Fitting a minibinder to a monooxygenase reductase

How does a small helical protein grip a surface where arginines and polar loops lie beside aromatic rings? Nonpolar groups gain from burial, but polar groups that give up their water need new partners. That is the problem posed by this site on the reductase component of 3-hydroxy-9,10-secoandrosta-1,3,5(10)-triene-9,17-dione monooxygenase, from the Terrabacteria group.

Target sequence: MSELDSDVAGILDEHRFRRALGNFATGVSVVTAETDGVPVGMTIQSFCSLSLDPPLVLICPGRASRSWPAIERSGVLSINVLAEGQDWLARQFARSGTDKYAGVSWRPAPYGGAPILAGSLAWIDAEVDSIVPGGDHLLVTCRVRAVGARNDLDPLVFFRSDFVRARSA

Starting binder, 69 residues: SDMSEAEIREYAADYGEGAKFLKKKELEEQLEELRKLIEAHARRTGMSSEEAEELIDELTRYVYSFSFY

The predicted pose of the binder on its target:
């Protein structure tokens, strides 16, 4: 629970709001699918675990995303959790109007076939479960069918609008 | 082919979705593409250069607002 110190009105300044939210460090993911034989994808920061039973995760694509409709039409997707050193991949999949897969190695996920990107720290093979409005974003729950992870890599971390490295305590 | 103003605004919104992940140069390149789209629209529709610059400024500020720091 996050609360203000006083009765002062809440957040009225978008810049201040974004700056405050940037202090919540996250991993970085690339959500991929194959739609009508064409691989598609987008970089998403808004990922979290949701449920163990049933096994669900949450992603929050923006309503303005031009990539999400194609991913949604597929109905199955991979969530690629990026490793340290993959900031280039995050930027590539975040840039619209380009060949996002240029120079990218991938293999099909075991359940849904969506691209698992080479070098990923972990991957989640899932199908779209539900989609609920969340303001200028969507709340998308995904039913997890398979997962994989590596022990030999550190995560790519996003903090204050920048890619940073995690440090061992 | 040629994009309507509404379609250009949709592209600007989509550019905003990815903006926080981009380096400054990459973001500037996307904003230059947006400018080209608006200028082509203005030539096709007869939009005044003043109106085109106002739209460029509006949408540039919108996309840039997703990049704080």
């Amino acid at each position: 629970m996050s609360e203000l110190d006083s009765d002062v009105a809440g957040i009225l300044d978008e810049h201040r709001f974004r700056r405050a939210l940037g202090n919540f460090a996250t991993g970085v993911s690339v959500v991929t699918a194959e739609t009508d034989g064409v691989p598609v994808g987008m970089t998403i920061q808004s990922f979290c675990s949701l449920s163990l039973d049933p096994p669900l995760v949450l992603i929050c694509p923006g309503r303005a995303s031009r990539s999400w409709p194609a991913i949604e039409r597929s109905g199955v997707l991979s969530i690629n959790v990026l490793a340290e050193g993959q900031d280039w991949l995050a930027r590539q999949f975040a840039r619209s109007g380009t060949d996002k897969y240029a120079g990218v190695s991938w293999r099909p996920a075991p359940y849904g076939g969506a691209p698992i990107l080479a070098g990923s720290l972990a991957w989640i093979d899932a199908e779209v479960d539900s989609i609920v409005p969340g303001g200028d974003h969507l709340l998308v729950t995904c039913r997890v069918r398979a997962v994989g992870a590596r022990n030999d890599l550190d995560p790519l971390v996003f903090f204050r609008s920048d890619f940073v490295r995690a440090r061992s305590a | 082919s040629d994009m309507s103003e509404a379609e250009i605004r949709e592209y600007a919104a989509d550019y905003g979705e990815g903006a926080k992940f981009l380096k400054k140069k990459e973001l500037e390149e996307q904003l230059e593409e947006l400018r080209k789209l608006i200028e082509a629209h203005a030539r096709r529709t007869g939009m005044s250069s003043e109106e085109a610059e106002e739209l460029i400024d509006e949408l540039t500020r919108y996309v840039y607002s997703f990049s704080f720091y």

All structures and binding changes here are computed predictions, not laboratory measurements. Each variant is made from the running best and compared with it, and mutations always refer to the binder.

What happens when F68G removes a ring from the binder's tail? The variant is predicted to strengthen binding and becomes the running best. The phenylalanine rests against target H15, whereas glycine only grazes target S161. The ring's contact appears dispensable, though the contacts do not explain why losing it helps.

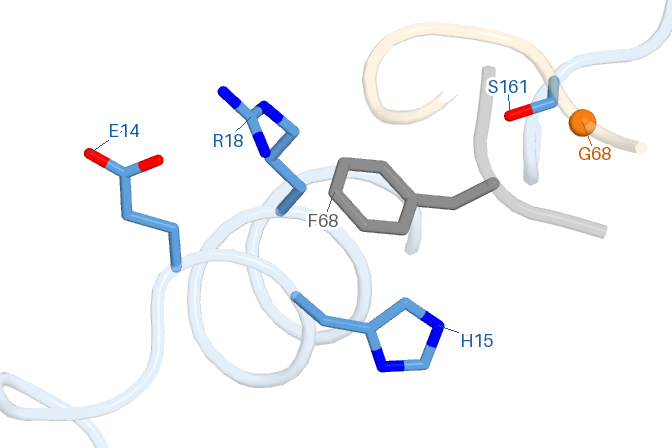
F68G near target E14, H15, R18 and S161, with the old side chain gray, the new one orange and target residues blue. Throughout, dashed lines are the polar contacts of just the one model drawn; the text follows the consensus of the predictions, so the two can differ.

How do D14P in helix 1 and E29D in helix 2 fare together? They are predicted to weaken binding severely. Binder D14 normally hydrogen-bonds to target S96 and the backbone of target R66, while binder E29 forms a salt bridge with target R95. The variant cannot be placed reliably, so its contacts are unknown. Proline lacks the carboxylate and may also distort the helix.

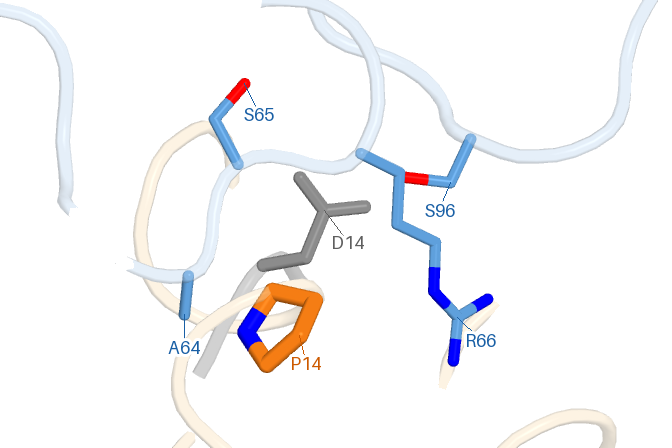
D14P with target A64, S65, R66 and S96.

What if E29D is paired with Y15W in helix 1? This variant scores below the running best. Tryptophan keeps little of the tyrosine's contact with target S96, and aspartate, a methylene shorter than glutamate, loses the salt bridge to target R95. Binder Q30 also loses its hydrogen bond to the target S96 backbone. Either mutation could be responsible.

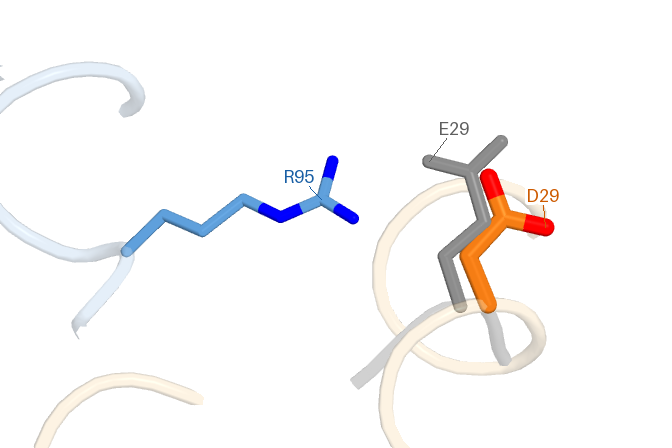
E29D beside target R95.

What does Y15W do alongside G18M, a turn further along helix 1? The pair is predicted to impair binding. Here tryptophan hydrogen-bonds to target S96, and methionine lies against target A94, which glycine hardly reaches. Binder E17 gains a hydrogen bond to target H137, but binder K20 stops packing against target Q45. The added bulk may shift the helix at a cost that the new contacts cannot repay.

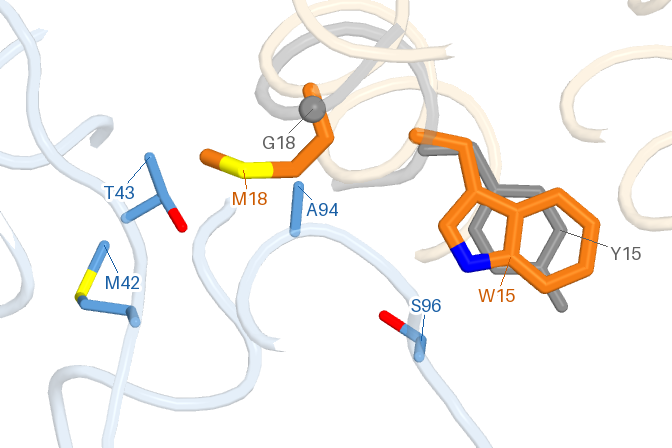
G18M and Y15W with target M42, T43, A94 and S96.

How does the end of helix 1 respond to K20S and F21W? The combination is predicted to be strongly deleterious. Binder F21 sits in a pocket of target T43, Q45, A94, F158 and F163; tryptophan keeps these neighbors and adds target V28. Serine gives up the lysine's hydrogen bond to target Q45 and its packing against Q45 and F158. That loss is a plausible cause, although the larger ring may also fit poorly.

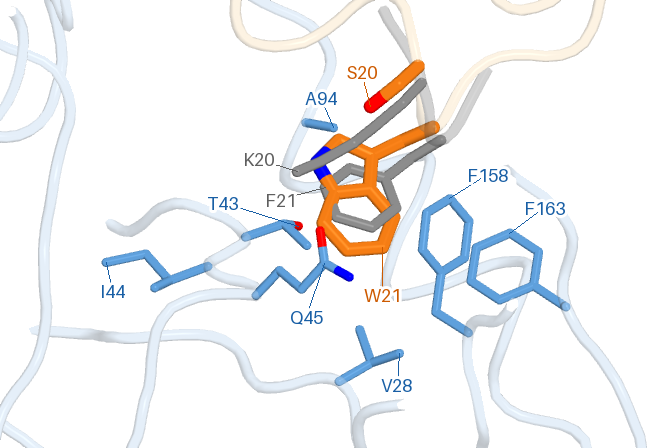
F21W and K20S among target V28, T43, Q45, A94, F158 and F163.

What follows from K23S, in the loop after helix 1, with Q30F in helix 2? Binding is predicted to weaken. Serine removes a positive charge near target R91, but also most of the packing there. Phenylalanine finds no stable partner, whereas glutamine lies against target R95 and hydrogen-bonds to the target S96 backbone. Binder Y11 and Y15 lose contacts too. These losses seem to outweigh any relief from repulsion.

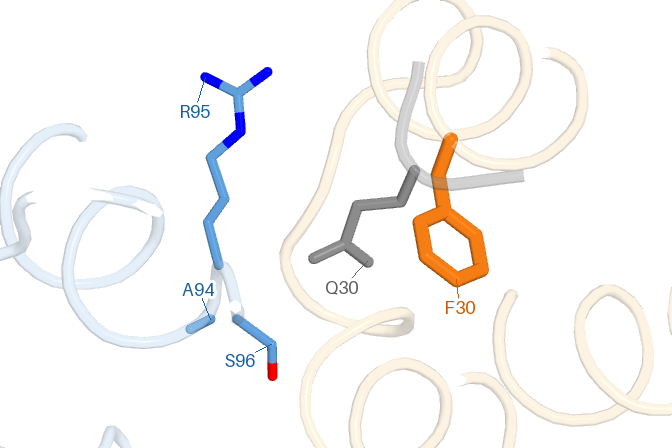
Q30F near target A94, R95 and S96.

What if A13Y and Y15S relocate a ring along helix 1? The exchange is predicted to be harmful. The new tyrosine settles against target A64, and binder position 15 trades packing against target S96 for a backbone hydrogen bond to it. Binder Y11 moves from target R66 to S96. With gains and losses mixed, the contacts offer no clear explanation.

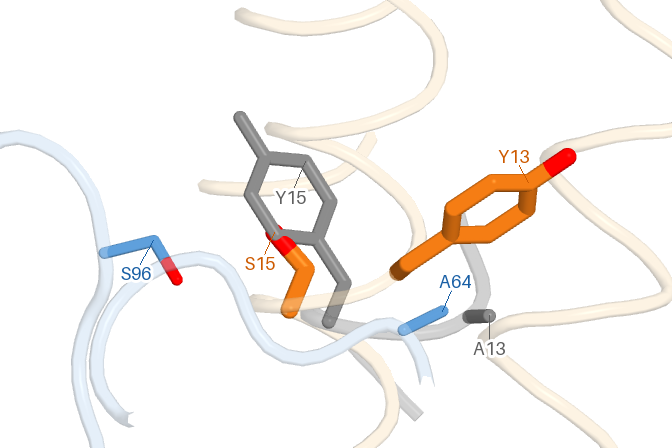
Y15S and A13Y with target A64 and S96.

How do E10A in helix 1 and F66R in helix 3 affect the design? They are predicted to improve binding, and both are carried forward. Position 10 only skims target A64 and R66 with either side chain. At binder position 66, packing against target R18 gives way to a close approach of like charges, which by itself looks unfavorable. Nearby target E14 may compensate, but neither mutation can be credited alone.

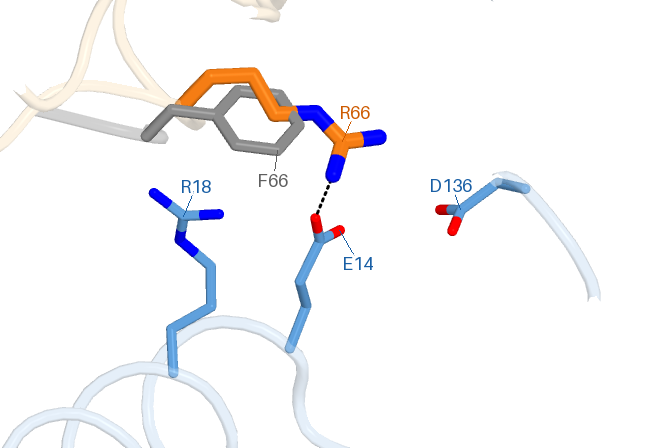
F66R near target E14, R18 and D136.

What is the effect of E17A alone, in helix 1? It is predicted to be deleterious. Glutamate lies along target loop residues G62, A64 and S65, while alanine makes no lasting contact. Binder Y11 also loses a hydrogen bond to target R66. The longer side chain probably helps seat the helix against this loop.

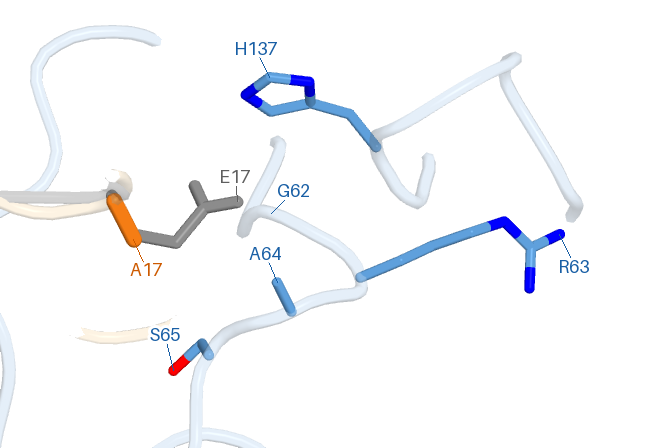
E17A with target G62, A64, S65 and H137.

What does R66H change in helix 3? It is predicted to be neutral, so arginine stays. Histidine packs against target R18 and hydrogen-bonds to it, replacing the close pairing of positive charges. The tidier contact brings no predicted advantage, which suggests that pairing this position with target R18 matters little.

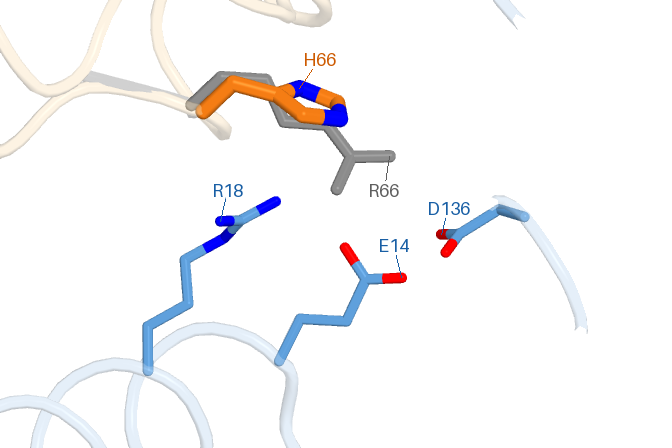
R66H beside target E14, R18 and D136.

How about F21Y in the pocket, with S65D in helix 3? The variant scores below the running best. Tyrosine keeps most of the ring's contacts and hydrogen-bonds to the target Q45 backbone, while binder position 65 keeps its backbone hydrogen bond to target R18. However, binder K20 loses packing against target Q45, and binder E26 loses its salt bridge to target R91. Accommodating the hydroxyl may disturb these contacts, though the new charge could also contribute.

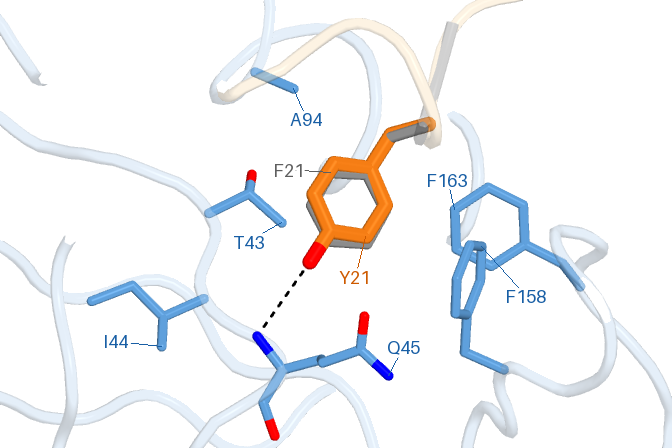
F21Y among target T43, Q45, A94, F158 and F163.

What comes of combining Y15I with Q30D? The pair is predicted to be beneficial and joins the running best. Aspartate preserves the glutamine's contacts with target R95 and the S96 backbone, and adds a salt bridge to R95. Binder I15 makes a backbone hydrogen bond to target S96, and binder Y11 trades its hydrogen bond to target R66 for packing against S96. Charge pairing is an attractive explanation, but the two effects are not separated.

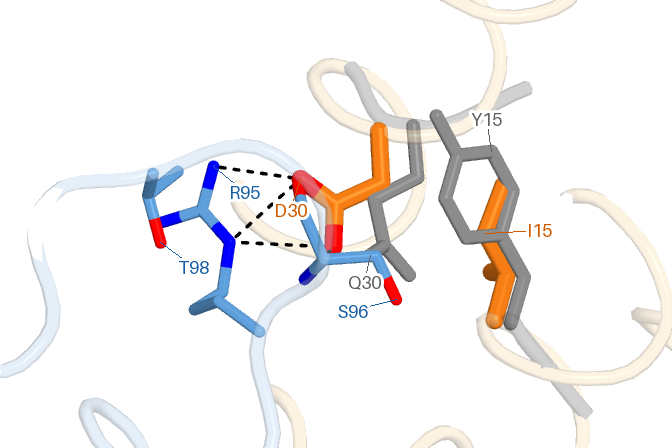
Q30D and Y15I with target R95, S96 and T98.

What happens when E17R reverses a charge on helix 1? It is predicted to impair binding greatly. Arginine leaves target G62 and A64 for target M42 and S65, and comes close to the positive charge of target K100. Binder I15, L22 and D30 each lose a contact with the target's A94 to S96 stretch. Repulsion and extra length probably unsettle the wider interface.

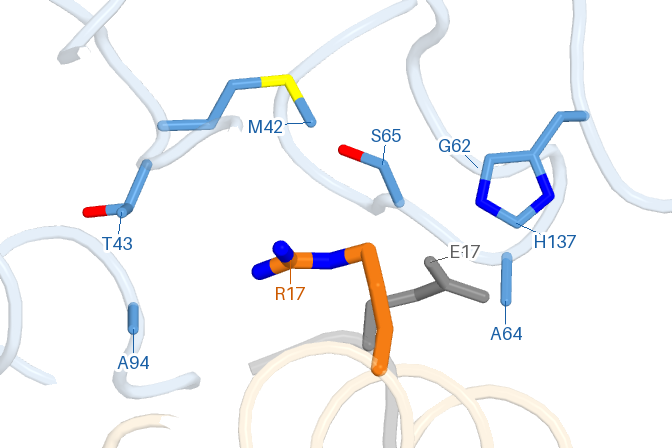
E17R near target M42, G62, A64 and S65.

How does helix 1 respond to D14G with K20Q? The variant scores far below the running best. Glutamine retains the hydrogen bond to target Q45 and the contact with target F158. Glycine loses the aspartate's hydrogen bonds to target R66 and S96, and binder Y11 and I15 lose their hold on S96 as well. D14G looks the likelier cause, since it removes a link between target loops and glycine favors helices poorly, but it is not tested alone.

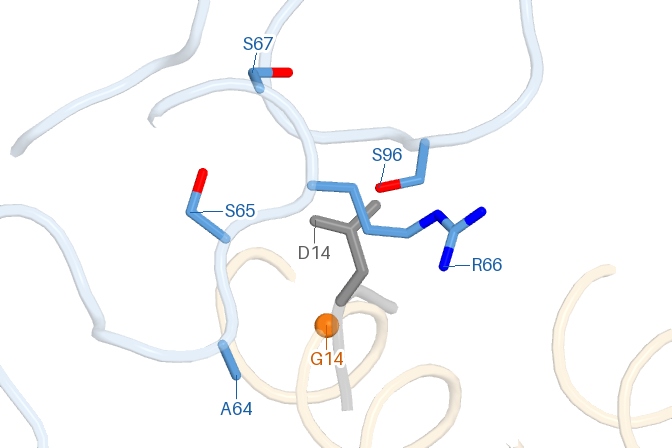
D14G with target A64, S65, R66 and S96.

What do M3E, near the N terminus, and F21L do together? They are predicted to be very harmful. Methionine only brushes target R66, and glutamate has no steady partner. Leucine stays in the pocket but loses target Q45, while binder E17 comes away from target G62 and A64. Given the slight role of position 3, a reasonable inference is that leucine fills the pocket less well than a flat ring.

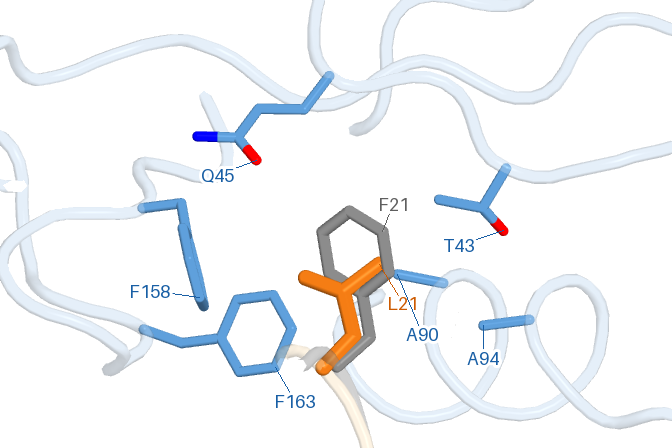
F21L among target T43, Q45, A94, F158 and F163.

What results from the conservative pair L22I and E29D? Binding is predicted to weaken sharply. From its loop, binder L22 nestles against target R91, A94 and R95; isoleucine, branched closer to the backbone, scarcely reaches them. Aspartate again fails to keep the salt bridge to target R95. Shape and reach may both matter even when chemical class is preserved.

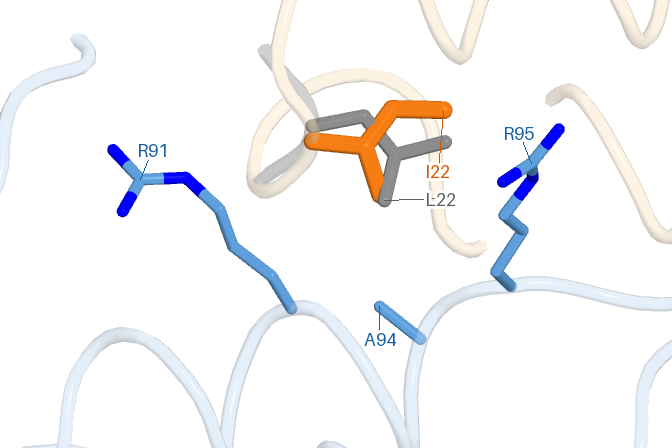
L22I beside target R91, A94 and R95.

What if I15Y restores the tyrosine while K20P introduces a proline? This variant scores far below the running best. Tyrosine packs against target S96 in place of the backbone hydrogen bond. Proline loses the lysine's hydrogen bond to target Q45 and most of its contact with target F158, and may strain the helix. Because tyrosine is tolerated in earlier designs, proline is the stronger suspect.

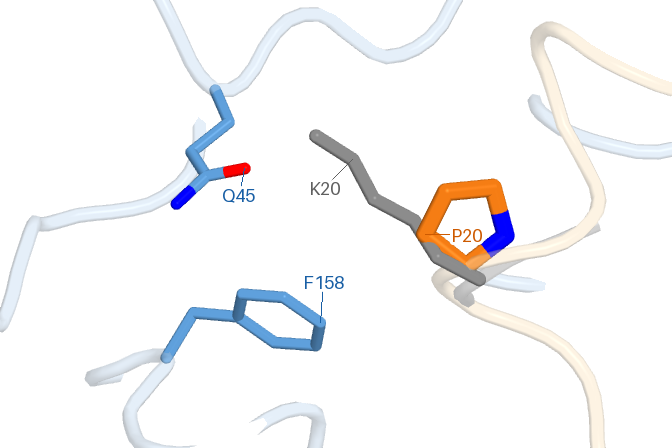
K20P with target Q45 and F158.

The best design overall carries E10A, Y15I, Q30D, F66R and F68G. It scores far above the start, and its interface is predicted with confidence. In this model, binder R66 forms a salt bridge with target E14.

Final sequence: SDMSEAEIRAYAADIGEGAKFLKKKELEEDLEELRKLIEAHARRTGMSSEEAEELIDELTRYVYSRSGY

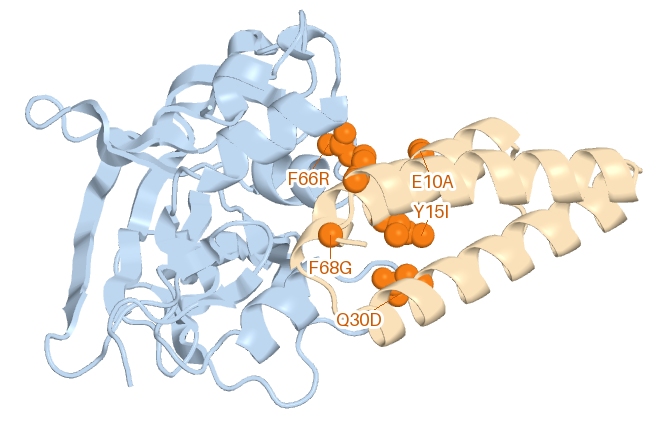
The final complex, with the target pale blue, the binder pale orange and side chains that differ from the start as orange spheres.

What, then, does this target want from a binder? The predictions favor an interface carried by helix 1, the following loop and the start of helix 2. On helix 1, they favor phenylalanine at 21 for the pocket by target F158 and F163, a long hydrogen-bonding side chain such as lysine at 20 for target Q45, and aspartate at 14 to link target R66 and S96. Glutamate at 17, against target G62 and A64, has the most direct support, because both alanine and arginine score below it as single mutations.

Beyond that helix, the predictions favor leucine at binder position 22 and acids facing target R91 and R95: glutamate at 26 and 29, and aspartate at 30, accompanied by isoleucine at 15. Binder position 66 accepts arginine or histidine, and 68 does better with glycine than with phenylalanine.

They disfavor prolines in helix 1, a positive charge at 17, a shorter acid at 29, and leucine, tyrosine or tryptophan at 21, although most of these lessons rest on paired mutations. An added contact is not enough by itself, as several variants gain one, lose established contacts elsewhere and are predicted to bind more weakly.